# Nanobody mutations against an actinomycete alpha-amylase

The starting design is a 120-residue nanobody set against an alpha-amylase from Actinomycetes, possibly a single domain of it.

Target: MCGAKAGGPDLAGVDVANETIIQGSVTRDGEPVSGYVRLLDGGGEFTAEVPTSATGQFRFFAAPGTWTVRALVPGGTADRTVVAQKGEAADVAIAV

Starting nanobody: QVQLQESGGGLVQPGGSLRLSCAASGSISSRNAMGWYRQTPGNQRELVATISSLGYPYYADSLKGRFTISRENAENTVYLQMNSLKPEDTAIYYCKYFPPVSDGLFVEYWGQGTQVTVSS

In silico complex, binder last:
């Protein structure tokens, strides 16, 4: 396994069965990147934005559906489309 | 070129309420979002709530049901109604403006913060 943690934060203590979770990590050249992650709905409209953790991780609690996750870091942005469902975490790795 | 002016902080007893306001001025995008973060000493700023230009709110999971974000688009002003305040809500509350992003440009726009203190 590489040094950066793949995927989002640990799900311990999260009521996954009753939540729709979108999470993951943001890296550049395999290293965690400090910045923000924006959640956009199916129409491209802003929903939320959170800072990345010290390990480059993020998490949203959202409605089921198709979402765009946009990493916003110095020197670049990157988007990923995710499909989120209640009862399981949608986990996305974003290399910027 | 966006300026944010927060107000409404202060000292309040546990169980009390406060309403924070943030007015944005300058070169404001019609498709902006705004929000509130808070920070306690020794910790990173954490999300409290955001609201889209269309009025769709999002709340940090840990704050369930006690805070309400709203906006007045004609004034480019957002509000945070904080009810049932607890000592752990004591923090500096910061307003943030979220412009549309294009061409990979990333710029942060923060207010100066307003202190909320919840103590008996």
């Amino acid at each position: 396994m590489c040094g950066a943690k793949a995927g989002g934060p640990d799900l311990a203590g999260v009521d996954v069965a009753n939540e729709t979770i979108i999470q993951g990590s943001v890296t550049r050249d395999g290293e965690p990147v400090s910045g923000y992650v924006r959640l956009l709905d199916g129409g491209g409209e802003f929903t939320a934005e959170v800072p990345t953790s010290a390990t480059g991780q993020f998490r949203f609690f959202a409605a089921p559906g198709t979402w765009t996750v946009r990493a916003l870091v110095p020197g670049g942005t990157a988007d990923r489309t995710v499909v989120a469902q209640k009862g399981e975490a949608a986990d996305v790795a974003i290399a910027v | 070129q966006v300026q944010l002016q927060e107000s409404g902080g202060g000292l309040v007893q546990p169980g009390g309420s406060l309403r924070l306001s943030c007015a944005a001025s300058g070169s404001i995008s019609s498709r902006n979002a705004m929000g509130w973060y808070r920070q306690t000493p020794g910790n990173q700023r954490e999300l409290v709530a955001t609201i889209s230009s269309l009025g769709y709110p999002y709340y940090a999971d840990s704050l369930k049901g006690r805070f309400t974000i709203s906006r007045e688009n004609a004034e480019n002003t957002v509000y945070l109604q904080m009810n049932s305040l607890k000592p752990e809500d004591t923090a500096i509350y910061y307003c943030k403006y979220f412009p549309p992003v294009s061409d990979g440009l990333f710029v942060e726009y923060w207010g100066q913060g307003t202190q909320v203190t919840v103590s008996s």

Numbering runs sequentially along each chain, with no antibody scheme. All structures and binding outcomes here are computer predictions, not measurements.

The nanobody lies across the target's strands and a loop bearing Phe46. Its CDR1 and CDR2 meet that loop, while CDR3 reaches the target's Tyr36, Arg38, Glu49 and Leu72, with framework residues alongside. Each variant is compared with the parent, the best design so far.

## Variant 1

Q: The backbone of the nanobody's Pro99, in CDR3, hydrogen-bonds to the target's Arg38. What does proline 99 to glycine do?

A: Predicted binding is much weaker, and no reliable pose emerges. Proline's ring probably holds the loop in a shape that flexible glycine cannot maintain.

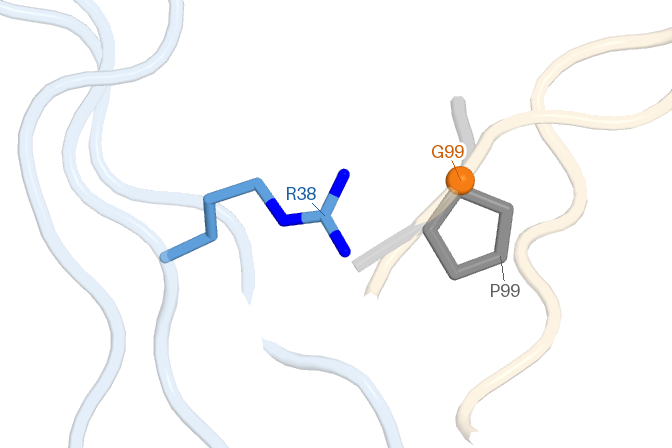
Proline 99 to glycine, overlaid on the parent's pose near Arg38, with the old side chain gray, the new one orange and target residues blue. Throughout, dashed lines are the polar contacts of just the one model drawn; the text follows the consensus of the predictions, so the two can differ.

## Variant 2

Q: Leu54, in the nanobody's CDR2, rests against the target's Glu45. What about leucine 54 to lysine?

A: This mutation is expected to enhance affinity, and the variant becomes the parent. Lys54 finds no lasting partner. Elsewhere, the nanobody's Tyr37 gains contact with the target's Tyr36, while its Thr50 and Tyr58 lose contacts with the target's Thr47. Its Asp61 no longer sits near the target's like-charged Glu19, which may account for some of the gain.

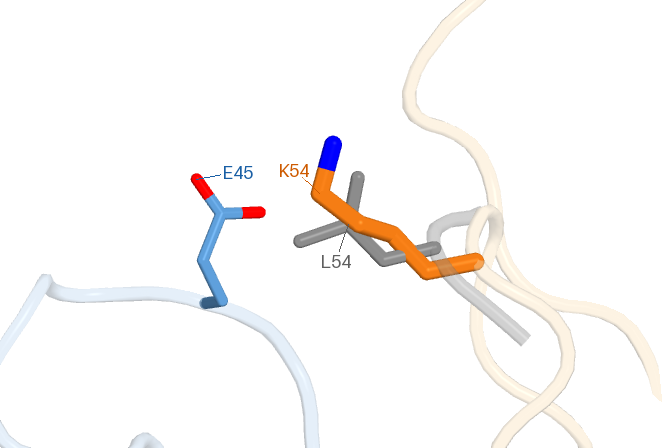
Leucine 54 to lysine, with the target's Glu45.

## Variant 3

Q: The nanobody's Glu108, in CDR3, lies against the target's Tyr36 and hydrogen-bonds to it. How does glutamate 108 to aspartate fare?

A: A large reduction in affinity is expected. Asp108 still touches Tyr36 but loses the hydrogen bond, probably because it is a carbon shorter. The nanobody's Asp61 also returns to the vicinity of the target's Glu19.

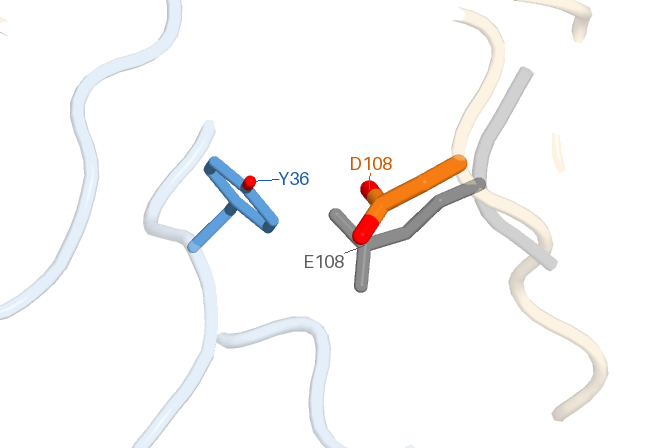
Glutamate 108 to aspartate, with the target's Tyr36.

## Variant 4

Q: In CDR2, the nanobody's Ser52 touches the target's Phe46. What follows from serine 52 to threonine?

A: Predicted binding is weaker. Thr52 keeps that contact, but the nanobody's Tyr37 leaves the target's Tyr36 and Pro51, and Pro99 loses its bond to the target's Arg38. The added bulk may nudge the nanobody out of place.

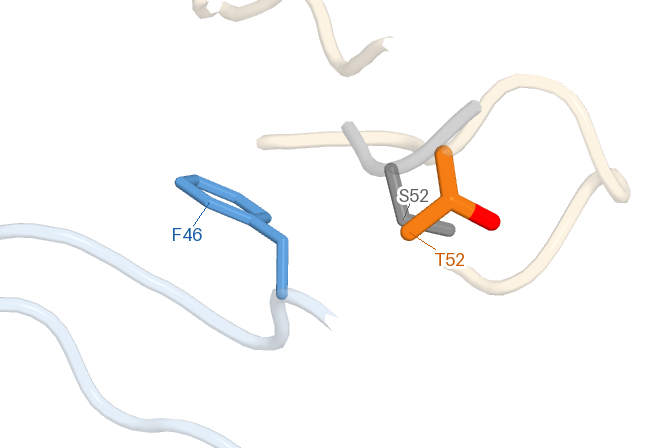
Serine 52 to threonine, with the target's Phe46.

## Variant 5

Q: The nanobody's Tyr58, in CDR2, contacts the target's Ala48 and hydrogen-bonds to its Phe61 backbone. What is the effect of tyrosine 58 to lysine?

A: The mutation is expected to reduce affinity sharply. Lys58 only grazes the target's Thr47, Ala48 and Phe61, and the hydrogen bond disappears. A flexible chain seems a poor substitute for a rigid ring with a hydroxyl.

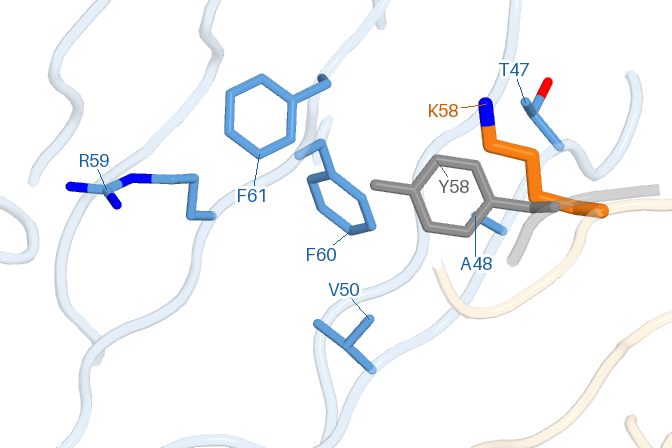
Tyrosine 58 to lysine, with target residues including Thr47, Ala48 and Phe61.

## Variant 6

Q: Lys96, in the nanobody's CDR3, leans on the target's Tyr36 and forms a salt bridge with its Glu49. What does lysine 96 to valine do?

A: Predicted binding becomes far weaker, with no dependable pose. Short, neutral valine cannot form the salt bridge, which likely anchors the loop.

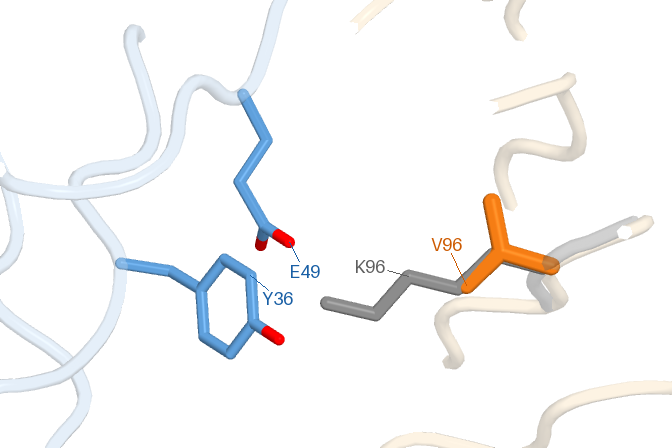
Lysine 96 to valine, overlaid on the parent's pose near the target's Tyr36 and Glu49.

## Variant 7

Q: The nanobody's Glu108 both touches and hydrogen-bonds to the target's Tyr36. What about glutamate 108 to leucine?

A: Affinity is expected to fall. Leu108 stays against the ring, but its side chain cannot hydrogen-bond, and the nanobody's Tyr37 loses the target's Tyr36 and Pro51. As with aspartate, contact alone appears insufficient.

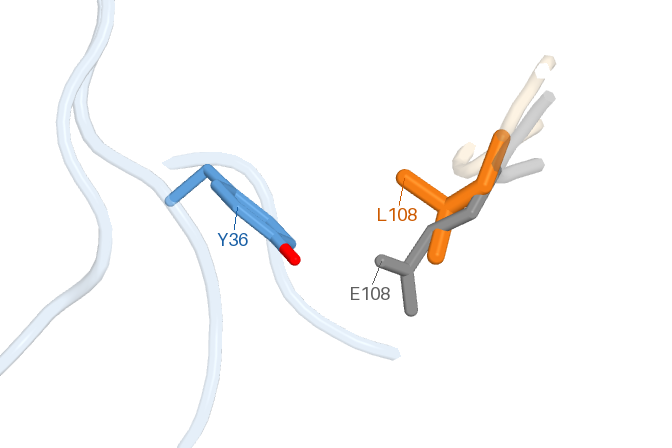
Glutamate 108 to leucine, with the target's Tyr36.

## Variant 8

Q: Thr50, in the nanobody's CDR2, sits against the target's Phe46. How does threonine 50 to serine compare?

A: Predicted binding is weaker, even though Ser50 keeps that contact and bonds to the target's Thr47 backbone, and Lys54 gains a salt bridge to the target's Glu45. The nanobody's Tyr37 leaves the target's Tyr36, and its Asp61 nears the target's Glu19. Threonine's methyl may help hold the parent's fit.

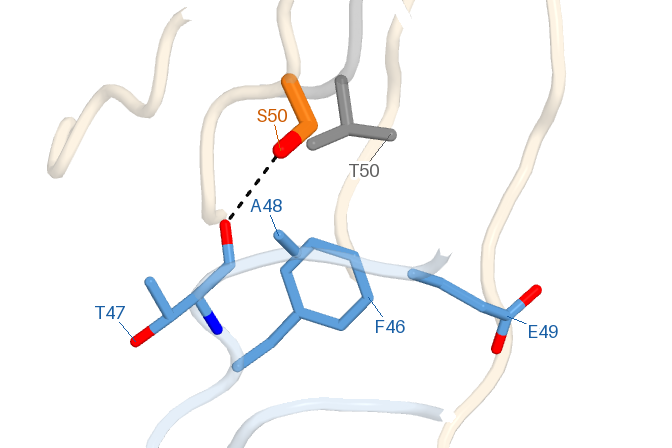
Threonine 50 to serine, with the target's Phe46, Thr47, Ala48 and Glu49.

## Variant 9

Q: The nanobody's Lys96 pairs with the target's Glu49 and touches its Tyr36. What comes of lysine 96 to tyrosine?

A: This is expected to reduce affinity greatly. Tyr96 hardly reaches either partner, suggesting that a large polar ring cannot replace the positive charge.

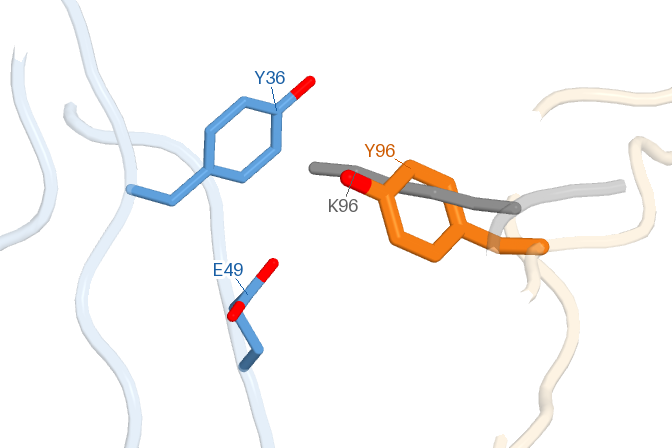
Lysine 96 to tyrosine, with the target's Tyr36 and Glu49.

## Variant 10

Q: The nanobody's Pro99 still bonds through its backbone to the target's Arg38. What does proline 99 to glycine do now that the parent carries Lys54?

A: Predicted binding is again much weaker, and the pose is uncertain. The loop's apparent need for proline holds in both backgrounds.

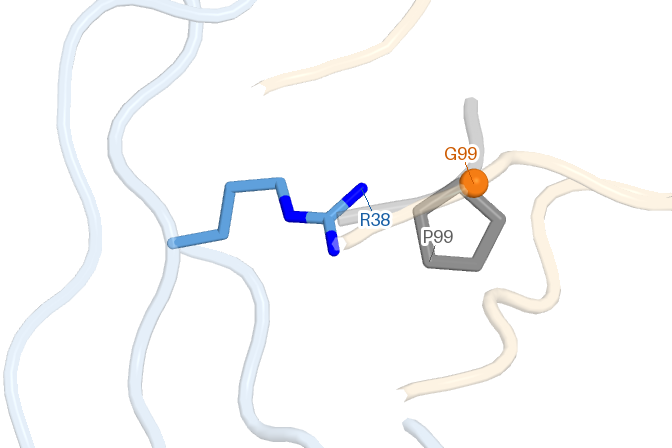
Proline 99 to glycine, overlaid on the parent's pose near the target's Arg38.

## Variant 11

Q: With the nanobody's Lys96 contacting the target's Tyr36 and Glu49, how does lysine 96 to isoleucine fare?

A: A steep loss of affinity is expected, and no trustworthy pose is found. Isoleucine offers more nonpolar surface than valine but presumably leaves Glu49 just as unpaired.

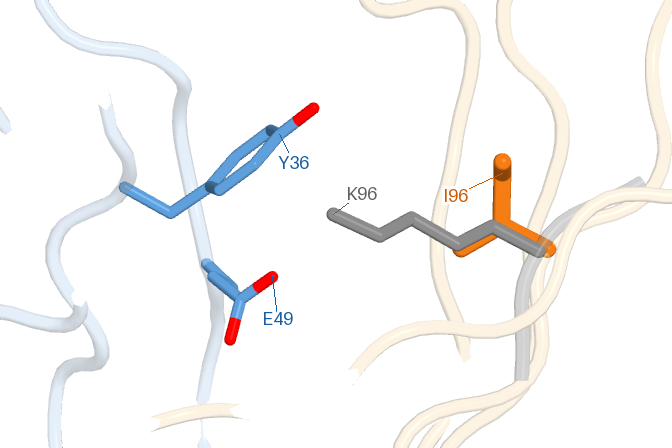
Lysine 96 to isoleucine, overlaid on the parent's pose near the target's Tyr36 and Glu49.

## Variant 12

Q: The nanobody's Tyr58 spans the target's Ala48 and Phe61 backbone. What follows from tyrosine 58 to leucine?

A: Predicted binding is far weaker. Leu58 retains the Ala48 contact but, like lysine, lacks the bond to Phe61. The site seems to favor tyrosine's ring and hydroxyl, though these variants do not separate the two.

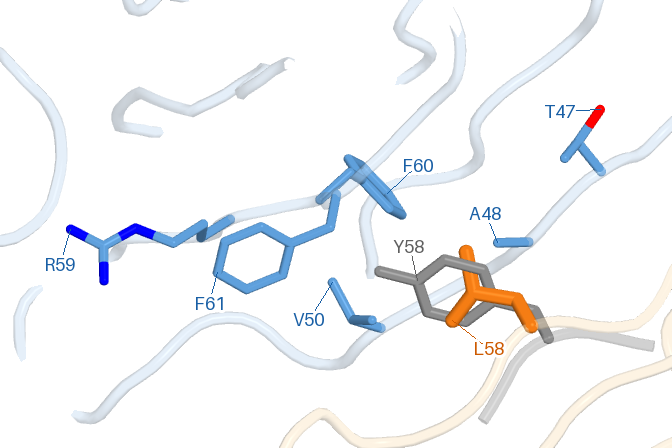
Tyrosine 58 to leucine, with target residues including Ala48, Phe60 and Phe61.

## Variant 13

Q: The nanobody's Ser52 borders the target's Phe46. What is the effect of serine 52 to tyrosine?

A: It is expected to reduce affinity. Tyr52 touches the target's Phe46 and Glu45 and hydrogen-bonds to the latter, which also pairs with the nanobody's Lys54. Yet the nanobody's Tyr37 loses the target's Tyr36, as it does with Thr52, so extra bulk may again shift the fit.

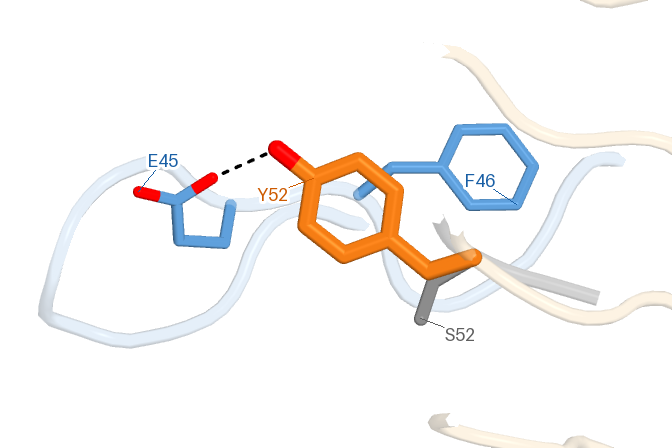
Serine 52 to tyrosine, with the target's Glu45 and Phe46.

## Variant 14

Q: Arg31, in the nanobody's CDR1, forms a salt bridge with the target's Glu45. What about arginine 31 to isoleucine?

A: Predicted binding is stronger, and this variant becomes the parent. Ile31 makes no persistent contact with the target, so the contacts do not explain the gain. The lost salt bridge may have been worth little, as is common for those exposed to water.

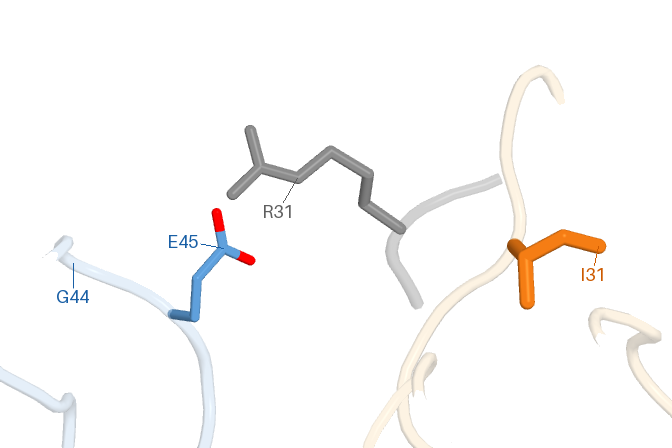
Arginine 31 to isoleucine, with the target's Gly44 and Glu45.

## Variant 15

Q: The nanobody's Glu108 remains against the target's Tyr36, hydrogen bond intact. What does glutamate 108 to leucine do in the parent carrying Ile31?

A: Here it is expected to reduce affinity severely. The nanobody adopts a different pose, with Leu108 just brushing the target's Glu19. The bond to Tyr36 may help set its orientation.

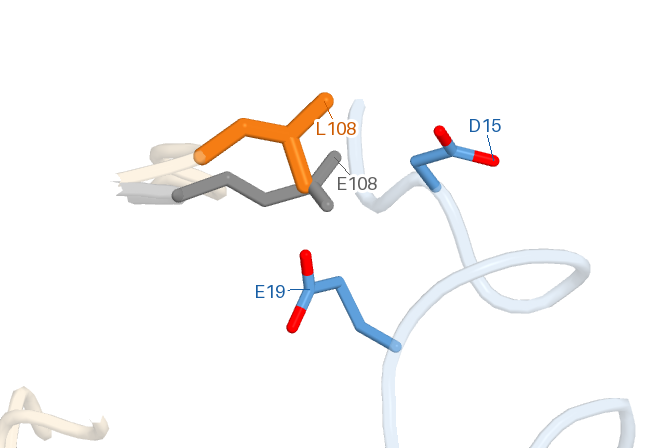
Glutamate 108 to leucine, with the parent overlaid on the variant's pose near the target's Asp15 and Glu19.

## Variant 16

Q: The nanobody's Lys96 still meets the target's Tyr36 and Glu49. How does lysine 96 to phenylalanine compare?

A: Predicted binding is much weaker, without a credible pose. Every replacement tried here is neutral, pointing to the lost charge as the likely common cause.

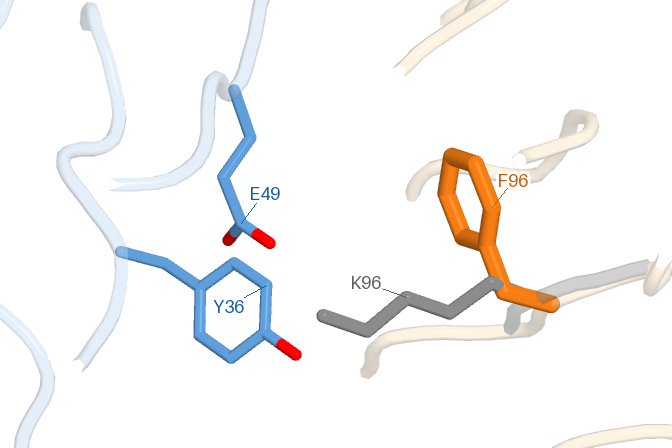
Lysine 96 to phenylalanine, overlaid on the parent's pose near the target's Tyr36 and Glu49.

## Variant 17

Q: Val101, in the nanobody's CDR3, nestles against the target's Leu72. What comes of valine 101 to threonine?

A: Affinity is expected to drop. Thr101 keeps Leu72 and hydrogen-bonds to the target's Arg70, and further hydrogen bonds appear elsewhere. However, the nanobody's Tyr37 loses the target's Tyr36 and Pro51, and its Ser52 loses the target's Phe46. The polar gains apparently do not repay the lost packing.

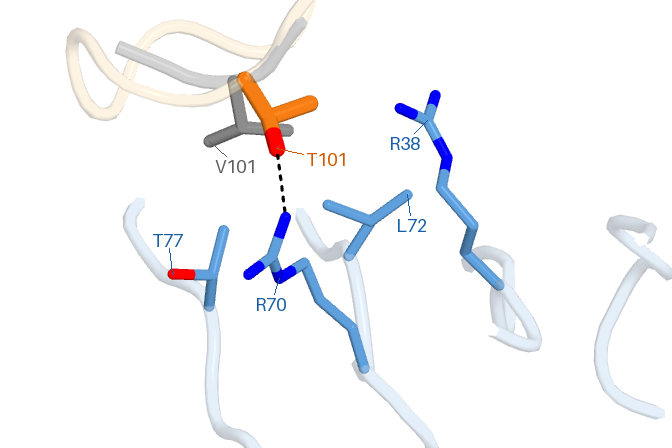
Valine 101 to threonine, with the target's Arg38, Arg70, Leu72 and Thr77.

## The resulting design

The best design is variant 14, carrying leucine 54 to lysine and arginine 31 to isoleucine. Its predicted binding is much stronger than the starting design's, and its interface is modelled with confidence.

Final nanobody: QVQLQESGGGLVQPGGSLRLSCAASGSISSINAMGWYRQTPGNQRELVATISSKGYPYYADSLKGRFTISRENAENTVYLQMNSLKPEDTAIYYCKYFPPVSDGLFVEYWGQGTQVTVSS

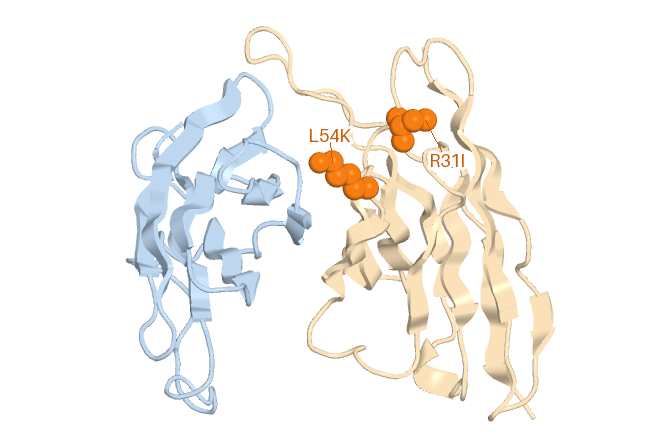
The whole final complex, with the target pale blue, the nanobody pale orange and the mutated side chains as orange spheres.

## What this target wants

In CDR3, the predictions favor a positively charged Lys96 facing the target's Glu49, a rigid Pro99 at its Arg38, a nonpolar Val101 on its Leu72, and a Glu108 long enough to hydrogen-bond to its Tyr36. In CDR2, they favor Tyr58 reaching the target's Phe61 backbone, with Thr50 and a small Ser52 against its Phe46. The nanobody's Phe98, Phe106, Tyr37 and Leu47 also supply packing, though none is mutated here.

The predictions disfavor neutral residues at nanobody position 96, glycine at 99, aspartate or leucine at 108, lysine or leucine at 58, and added bulk at 52. They also give little reason to chase the target's Glu45, since both retained mutations give up contact with it. Extra hydrogen bonds or salt bridges bring no predicted net gain in the variants where the nanobody's Tyr37 slips off the target's Tyr36.